The target is a RapZ C-terminal domain-containing protein from Pseudonocardiaceae, and the sequence used here may be just one domain of it. The site is a mostly helical surface where hydrophobic side chains lie among polar and charged ones.

Target sequence: MTFHLTSFGYLHGTPPTADRVEDVRDRLRDPAAARDILDLDGHHPRVQAVVLNTPGAIQLLDNLVNYCELPATPNRIAIGCAGGRHRAPSLTELLAGLLRGRGHQVTVEHRDVHRPRVLHPN

Starting design, a 93-residue minibinder: NKKKKKRKSNSRSARLFMELMQSLKDEAKEILKEEKEEGSEDSDSDVESKLKKIDKIVKVYMKELEKKSSDEDKSKLFLQVEEELWEIPEKLQ

Here is the predicted structure of the unmutated complex.
């Protein structure tokens, strides 16, 4: 089965059409306080590692993988955070890695990862 | 009992972290190969040495992961393996 994963930012529009929309704004703490990743985005493995170190992240990934592997499950998953640059793209890449390692075909789209940050970094 | 002694890293999170380390390894190797295709100054033997170093680093960290019992400790190992791999392909820096 081919899975289609999309990351997005709630600040940049409504959620994309998907079979499951996962809102992580309140579930996972924003890692942007780690100043060395402010100018990076969720394509970067460093950002992915920092997000994975967030309490709850591994449990959420476990839940999402189990959802994807349910019999006859729909195959479109969207993950959203506020800005669409760090948490959502990182979790989407991590989920894609898990699914690919388990033999699934996966497409990934990061809708808002290239949009300007809403916050102003120093 | 003694009956369920066979898996030292038997938590669901341990399996997921192992899979994530494998995914990180594969990504680091792909980035390194892309750098070679894009005209990196590295020789073929330098690239092979870096590929083997990536494999060795991840193998060590997977063994260390089996010793950890908490998700926090496992995620700290993942941060460490990412940081160590950071220095091998230029795109990860």
């Amino acid at each position: 089965m081919t899975f289609h994963l999309t990351s997005f930012g709630y600040l940049h529009g409504t959620p994309p059409t998907a079979d499951r929309v996962e809102d992580v704004r309140d579930r996972l703490r924003d890692p942007a306080a780690a100043r060395d990743i402010l100018d990076l985005d969720g394509h970067h493995p460093r950002v992915q590692a920092v997000v994975l170190n967030t309490p709850g992240a591994i449990q959420l990934l476990d839940n999402l993988v189990n959802y994807c592997e349910l019999p006859a499950t729909p195959n479109r998953i969207a993950i959203g955070c506020a800005g669409g640059r760090h948490r959502a793209p990182s979790l989407t890449e991590l989920l894609a890695g898990l699914l690919r390692g388990r033999g699934h075909q996966v497409t990934v789209e990061h809708r808002d990862v290239h949009r300007p940050r809403v916050l102003h970094p120093n | 009992n003694k009956k369920k002694k066979k898996r030292k890293s038997n938590s669901r999170s341990a399996r997921l972290f192992m899979e994530l380390m494998q995914s990180l390894k594969d990504e680091a190797k792909e980035i390194l190969k892309e750098e070679k295709e894009e005209g990196s100054e590295d020789s073929d033997s330098d690239v092979e040495s870096k590929l083997k170093k990536i494999d060795k680093i991840v193998k060590v960290y997977m063994k260390e992961l089996e010793k950890k019992s908490s998700d926090e400790d496992k995620s700290k190992l993942f941060l460490q393996v990412e940081e160590e791999l950071w220095e091998i392909p230029e795109k990860l820096q």

All structures and all changes in binding described here are computational predictions, with no measurement to confirm them.

The binder starts with its first and third helices against the target. From the first, Leu16, Phe17 and Leu20 cover a patch formed by target Leu52, Ile58, Leu94 and Leu98, flanked by salt bridges from binder Arg12 to target Asp62 and binder Glu19 to target Arg102. The third runs along the target's His44 to Asn53 stretch. This design is the initial running best.

The first candidate combines E19R, E72D, K76G and F78M. Besides its salt bridge, Glu19 touches target Leu98; Glu72 and Lys76 graze target Asn53, and Phe78 rests on target Ala49 and Leu52. As far as binding goes, the set is predicted to be very detrimental. No reliable pose emerges. Placing arginine opposite target Arg102 may turn attraction into repulsion, and glycine could destabilize the helix.

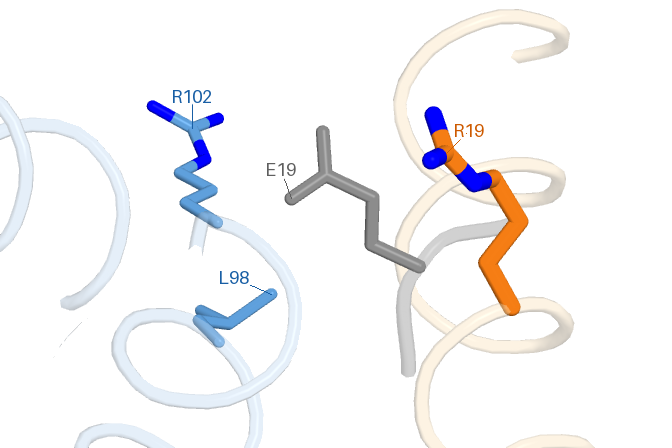
E19R on the earlier pose near target Leu98 and Arg102, with the old side chain gray, the new one orange and target residues blue. These views use one predicted model apiece and draw its polar contacts as dashes; only those that persist from model to model count as bonds in the text.

Next come L16R and W86E. Leu16 sits against target Ile58, Asp62 and Leu98, while Trp86 leans on target His44. Predicted affinity after the pair: sharply reduced. The binder's placement becomes uncertain, plausibly because two hydrophobic contacts have been traded for charges that are costly to bury.

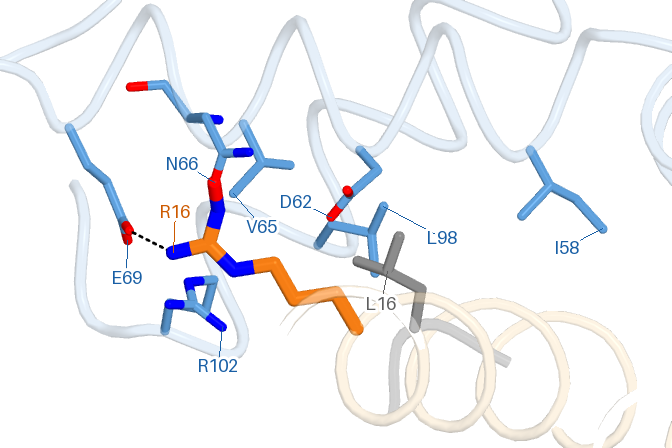
L16R with target Ile58, Asp62, Leu98 and Arg102.

R12Q and L16F alter the arginine paired with target Asp62 and the leucine beside target Ile58 and Leu98. Engineered into the running best, they loosen predicted binding greatly. There is no trustworthy pose to inspect, but glutamine cannot form a salt bridge, and phenylalanine may fit poorly in leucine's space.

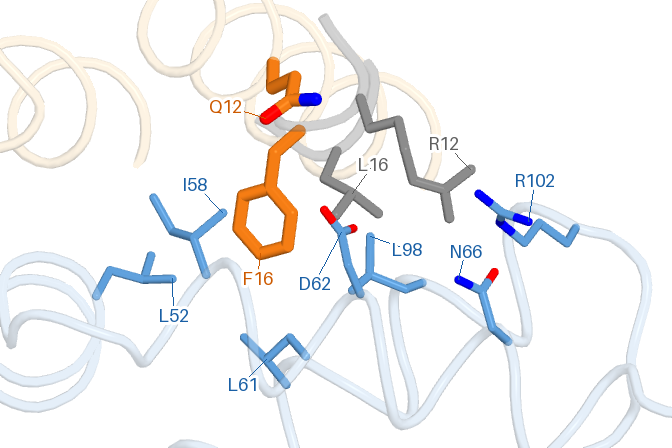
L16F and R12Q with target Ile58, Asp62 and Leu98.

The fourth candidate carries R12F, F17L, E19P and E82A. Arg12 and Glu19 supply the salt bridges, Phe17 covers target Leu52 and Ile58, and Glu82 lies along target Pro45, Arg46 and Ala49, hydrogen bonding to the Arg46 backbone. Under these mutations, the modelled interface becomes much weaker. Both bridges vanish: Phe12 finds no stable partner and Pro19 keeps only Leu98. Leu17 retains just Ile58, and Ala82 hardly reaches Ala49. Proline may also distort the first helix.

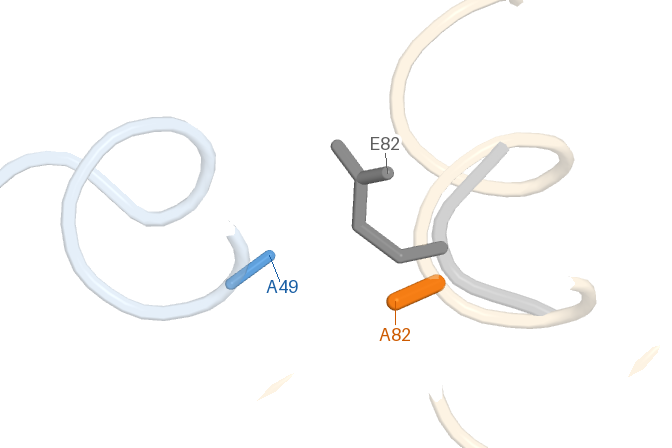
E82A beside target Ala49, with the old binder laid onto the new pose.

F17M, E19Y, L79S and W86D revisit the contacts with target Leu52, Ile58, Arg102 and His44, and also change Leu79, which touches target Ala49, Val50 and Asn53. For binding, the combination is computed to be highly detrimental. It yields no convincing pose. Losing hydrophobic surface on the third helix along with a salt bridge on the first is a reasonable explanation.

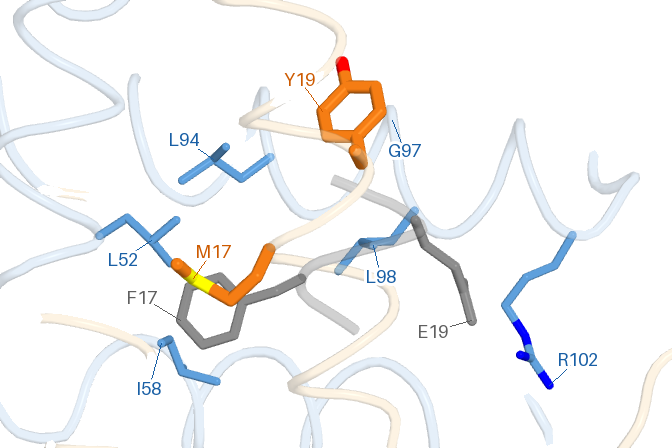
E19Y and F17M with target Leu52, Ile58, Leu98 and Arg102.

E19A and K76D replace the partner of target Arg102 and a lysine that skims target Asn53. Expected affinity afterwards: greatly reduced. The pose is again uncertain. Since Lys76 makes so little contact, the missing salt bridge is the natural suspect, although aspartate is also a poor helix former.

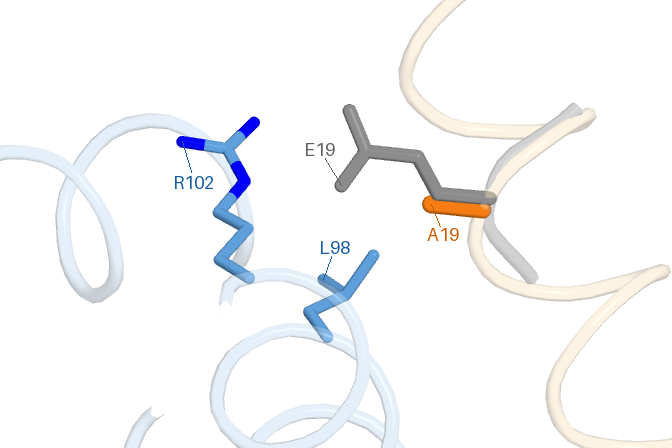
E19A on the earlier pose, near target Leu98 and Arg102.

Candidate seven has L16V, F17Q, E27D and Q93M. Leu16 and Phe17 share target Ile58 on the hydrophobic patch, Glu27 brushes target Pro45, and Gln93 has no regular partner. Built into the running best, these loosen computed binding severely. No dependable pose results, perhaps because a shorter valine and a polar glutamine cover the patch poorly.

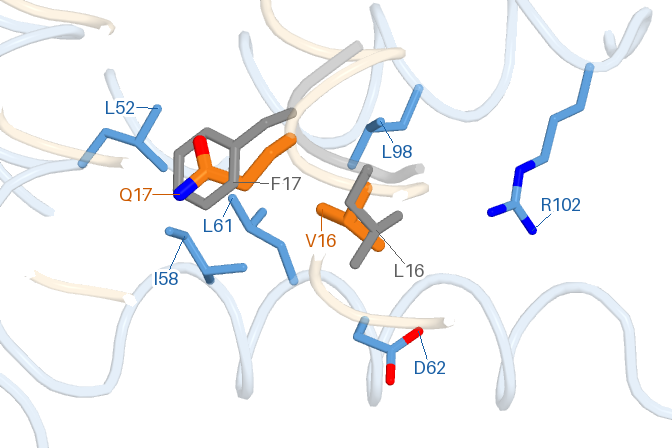
L16V and F17Q with target Leu52, Ile58 and Leu98.

F78G and W86L replace two aromatics, one against target Ala49 and Leu52, the other against target His44. With both, the interface is predicted to become far weaker. The binder cannot be placed with confidence. Glycine removes an entire ring and favors helix unwinding, so it seems the likelier cause.

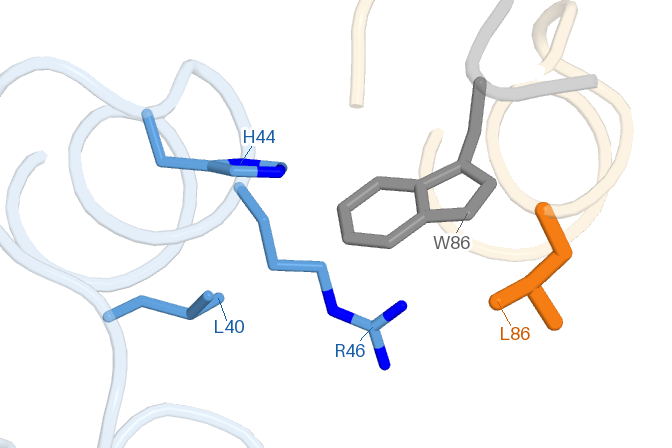
W86L on the earlier pose, near target Leu40, His44 and Arg46.

The ninth candidate brings S23Y, L24F, W86L and E87S. Ser23 touches target Gly97, Leu24 just reaches target Pro45, Trp86 meets target His44, and Glu87 makes no lasting contact. As far as binding goes, this set is predicted to be strongly beneficial, and it becomes the running best.

The pose shifts. Tyr23 hydrogen bonds to target Gln48 and lies over Leu94 and Gly97, while Phe24 nestles among target Pro45, Gln48, Ala49, Leu52 and Leu94. Leu86 contacts target Pro45 and Arg46, and Ser87 grazes Arg46. That arginine also gains a salt bridge from binder Glu83 and hydrogen bonds from the backbones of binder Leu86 and Leu92. Some contacts go, including the Arg12 bridge and Phe17's hold on target Leu52. The two rings probably fill space that serine and leucine left open, though no mutation is isolated. W86L is evidently tolerable in this setting.

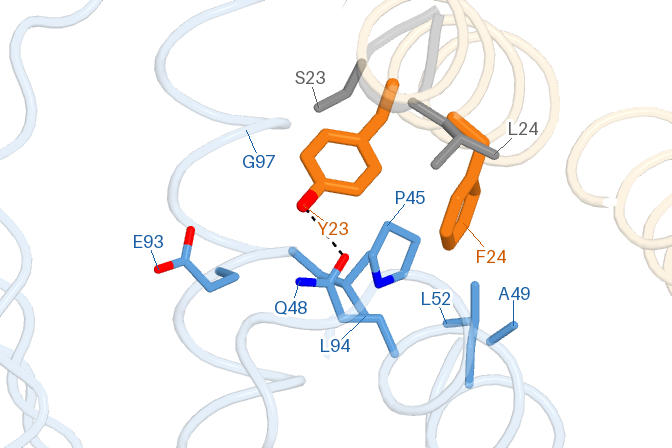
L24F and S23Y with target Pro45, Gln48, Ala49, Leu52, Leu94 and Gly97.

From this new base, L86G and L92Y change the two leucines that touch target Pro45 and bond to Arg46 through their backbones. Predicted affinity: essentially unchanged, so the running best stays. Gly86 loses contact and the Glu83 bridge disappears, but Tyr92 settles against target His44, and binder Ser75 and Lys76 hydrogen bond to target Asn53. Gains and losses may simply cancel.

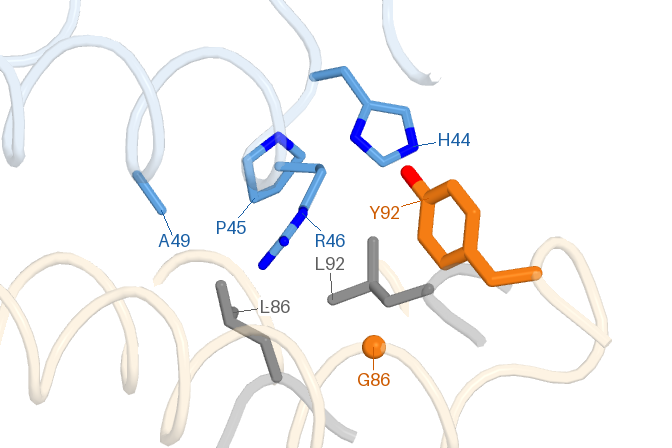
L92Y and L86G with target His44, Pro45, Arg46 and Ala49.

K91S and L92Q sit in the binder's terminal loop, where Lys91 brushes target His44 and Leu92 engages target Pro45 and Arg46. Introduced into the running best, they loosen predicted binding. Neither new residue holds a contact, and Leu86 loses its backbone hydrogen bond. Position 92 may need a sizeable nonpolar surface, which leucine and tyrosine offer and glutamine lacks.

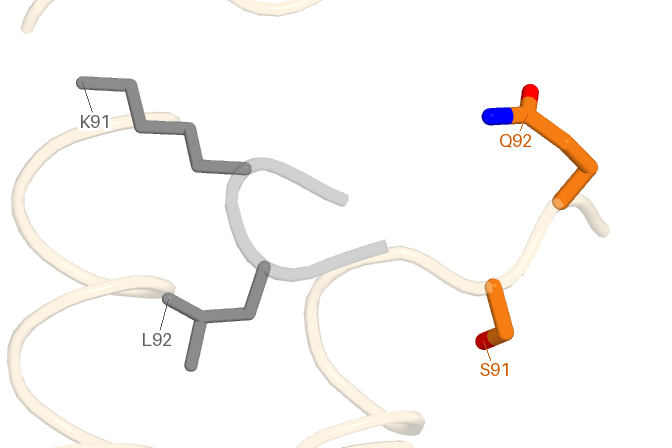
L92Q and K91S, with the old binder laid onto the new pose and no target residue close enough to draw.

F24Y adds a hydroxyl to the ring lodged among target Pro45, Leu52 and Leu94, and K91Q changes the lysine near target His44. Under the pair, the modelled interface becomes weaker. Tyr24 hydrogen bonds to the target backbone at Pro45 and Ala49 but leaves both leucines, Gln91 makes no firm contact, and the Glu83 bridge goes. Satisfying the hydroxyl may draw the ring out of its hydrophobic seat.

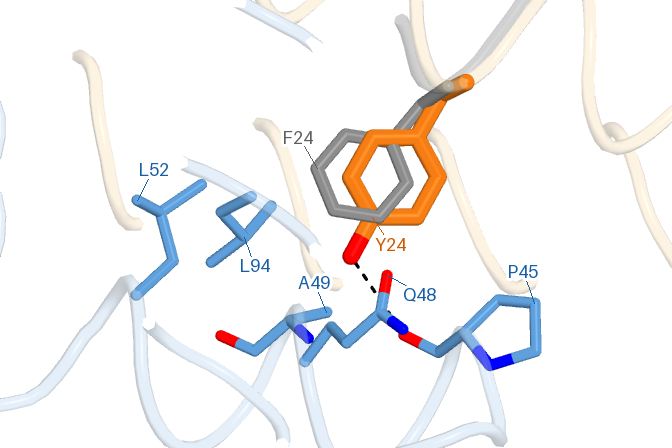
F24Y with target Pro45, Gln48, Ala49, Leu52 and Leu94.

Y23T and L79N replace the tyrosine spanning target Gln48, Leu94 and Gly97 and the leucine against target Asn53. For binding, they are predicted to be very detrimental. Thr23 only skims Gly97 and Asn79 only skims Asn53, although the Arg12 bridge returns. Threonine is probably too short to do tyrosine's job, and asparagine gives up hydrophobic surface too.

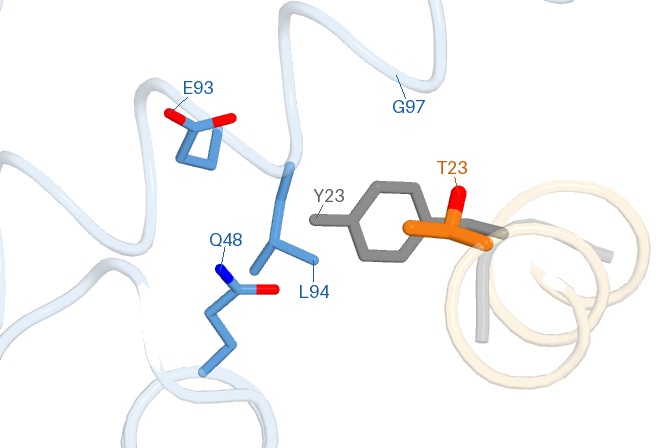
Y23T with target Gln48, Glu93, Leu94 and Gly97.

The next candidate pairs L79F with E82I. In the running best, Leu79 touches target Asn53 and Glu82 touches target Ala49. Computed affinity after the pair: improved, making this the running best. Phe79 extends across target Leu52, Asn53 and Ile58, whereas Ile82 scarcely meets Ala49. Elsewhere, binder Leu92 picks up target His44 and binder Leu16 lets go of Ile58. The ring's longer reach onto the hydrophobic patch is the likelier reason, but isoleucine's share is unresolved.

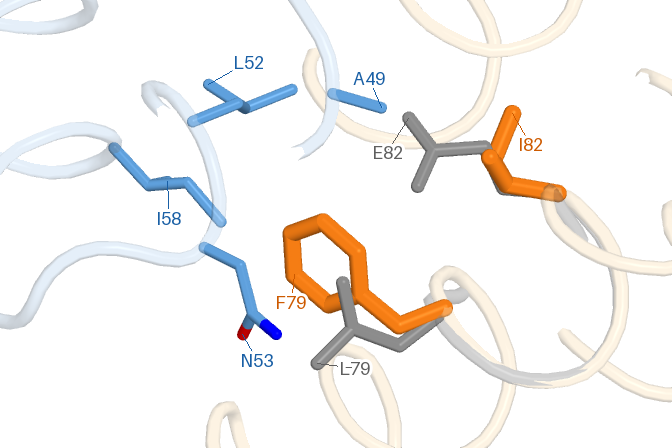
L79F and E82I with target Ala49, Leu52, Asn53 and Ile58.

R15L, L16R, E19P and K91Q follow. Arg15 sits near the like-charged target Arg102, Leu16 touches target Asp62 and Leu98, Glu19 pairs with Arg102, and Lys91 grazes target His44. Engineered into the running best, they are expected to loosen binding drastically. Leu15 finds target Ile58, but Arg16 and Gln91 hold nothing, Pro19 merely brushes Leu98, and binder Leu92 leaves His44 and Pro45. Any relief of repulsion is probably outweighed by the lost leucine contacts, the broken bridge and a mid-helix proline.

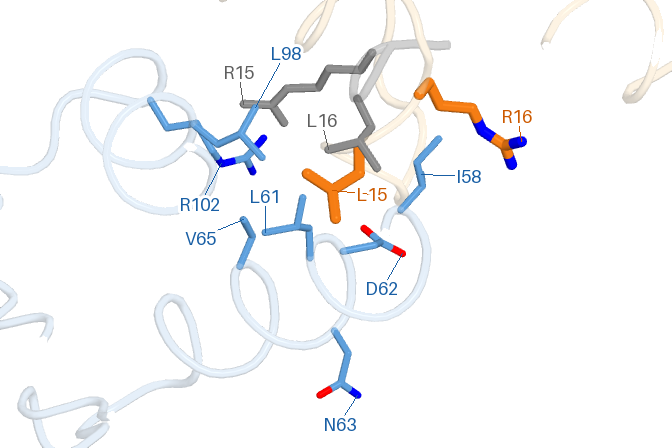
L16R and R15L with target Ile58, Asp62, Leu98 and Arg102.

Y23K and L92E put charges in place of the tyrosine bonded to target Gln48 and the leucine against target His44, Pro45 and Arg46. With them, the predicted interface becomes weaker. Lys23 keeps the hydrogen bond and still reaches target Leu94 and Gly97, but Glu92 disengages. Salt bridges gained by binder Arg12 and Glu90 do not compensate. The result fits a preference for nonpolar bulk at 92, though lysine may also be an imperfect substitute for the ring.

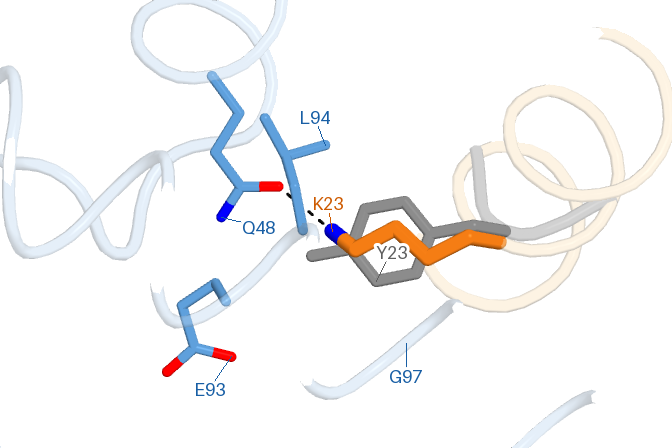
Y23K with target Gln48, Glu93, Leu94 and Gly97.

S45E and D71E change binder residues in the second and third helices, neither of which holds a target contact in the running best. As far as binding goes, they are predicted to be neutral, and are not carried forward. Both glutamates stay clear of the target, which likely explains the result; the Arg12 bridge reappears without evident benefit.

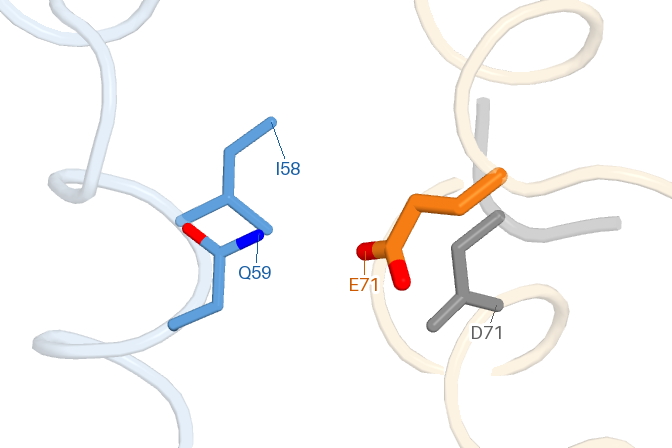
D71E with target Ile58 and Gln59.

Y23H and F79L shrink two rings' worth of side chain, one over target Gln48, Leu94 and Gly97, the other over target Leu52, Asn53 and Ile58. Predicted affinity after both: reduced. His23 keeps the Gln48 hydrogen bond and the Gly97 contact but misses Leu94, and Leu79 touches only Asn53. Binder Glu27 also comes near the like-charged target Glu93. Reduced hydrophobic coverage at either position could account for the drop.

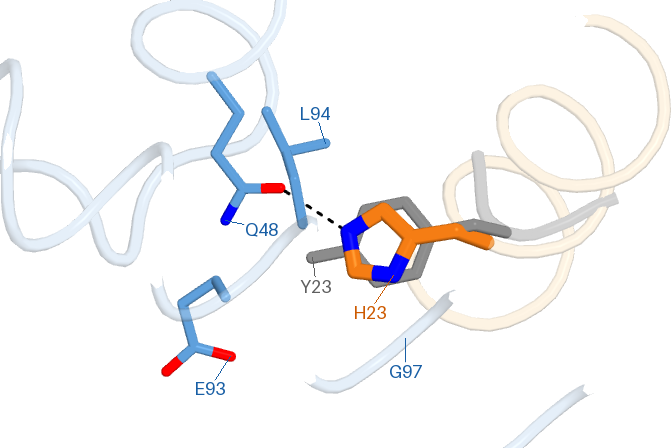
Y23H with target Gln48, Glu93, Leu94 and Gly97.

The best design overall is candidate fourteen, carrying S23Y, L24F, L79F, E82I, W86L and E87S. Its interface is modelled with confidence, and it is predicted to bind far better than the start.

Final sequence: NKKKKKRKSNSRSARLFMELMQYFKDEAKEILKEEKEEGSEDSDSDVESKLKKIDKIVKVYMKELEKKSSDEDKSKLFFQVIEELLSIPEKLQ

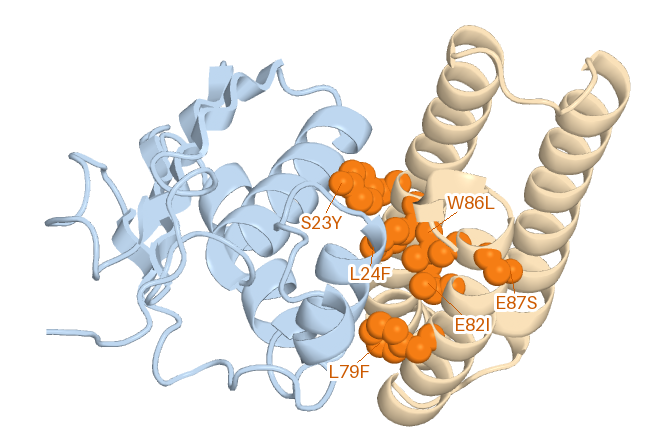
The final complex, with the target pale blue, the binder pale orange and side chains that differ from the start as orange spheres.

For this target, the predictions favor broad hydrophobic coverage with polar contacts around it, bearing in mind that no mutation is tested alone. They favor tyrosine at binder position 23, long enough to reach both target Gln48 and Leu94, phenylalanine at 24 between target Pro45 and Leu52, and phenylalanine at 79 over target Leu52 and Ile58. Binder Leu16, Phe17, Leu20 and Phe78 complete that surface. At the edges, they favor Glu19 opposite target Arg102 and a large, mostly nonpolar residue at 92 near target His44 and Pro45. Binder Glu83 and Leu86 engage target Arg46, but those contacts seem replaceable, and the Arg12 bridge looks optional in the shifted pose. The things to avoid are short side chains at 23, a hydroxyl on the ring at 24, small polar residues at 79, charges at 16 or 92, and proline at 19.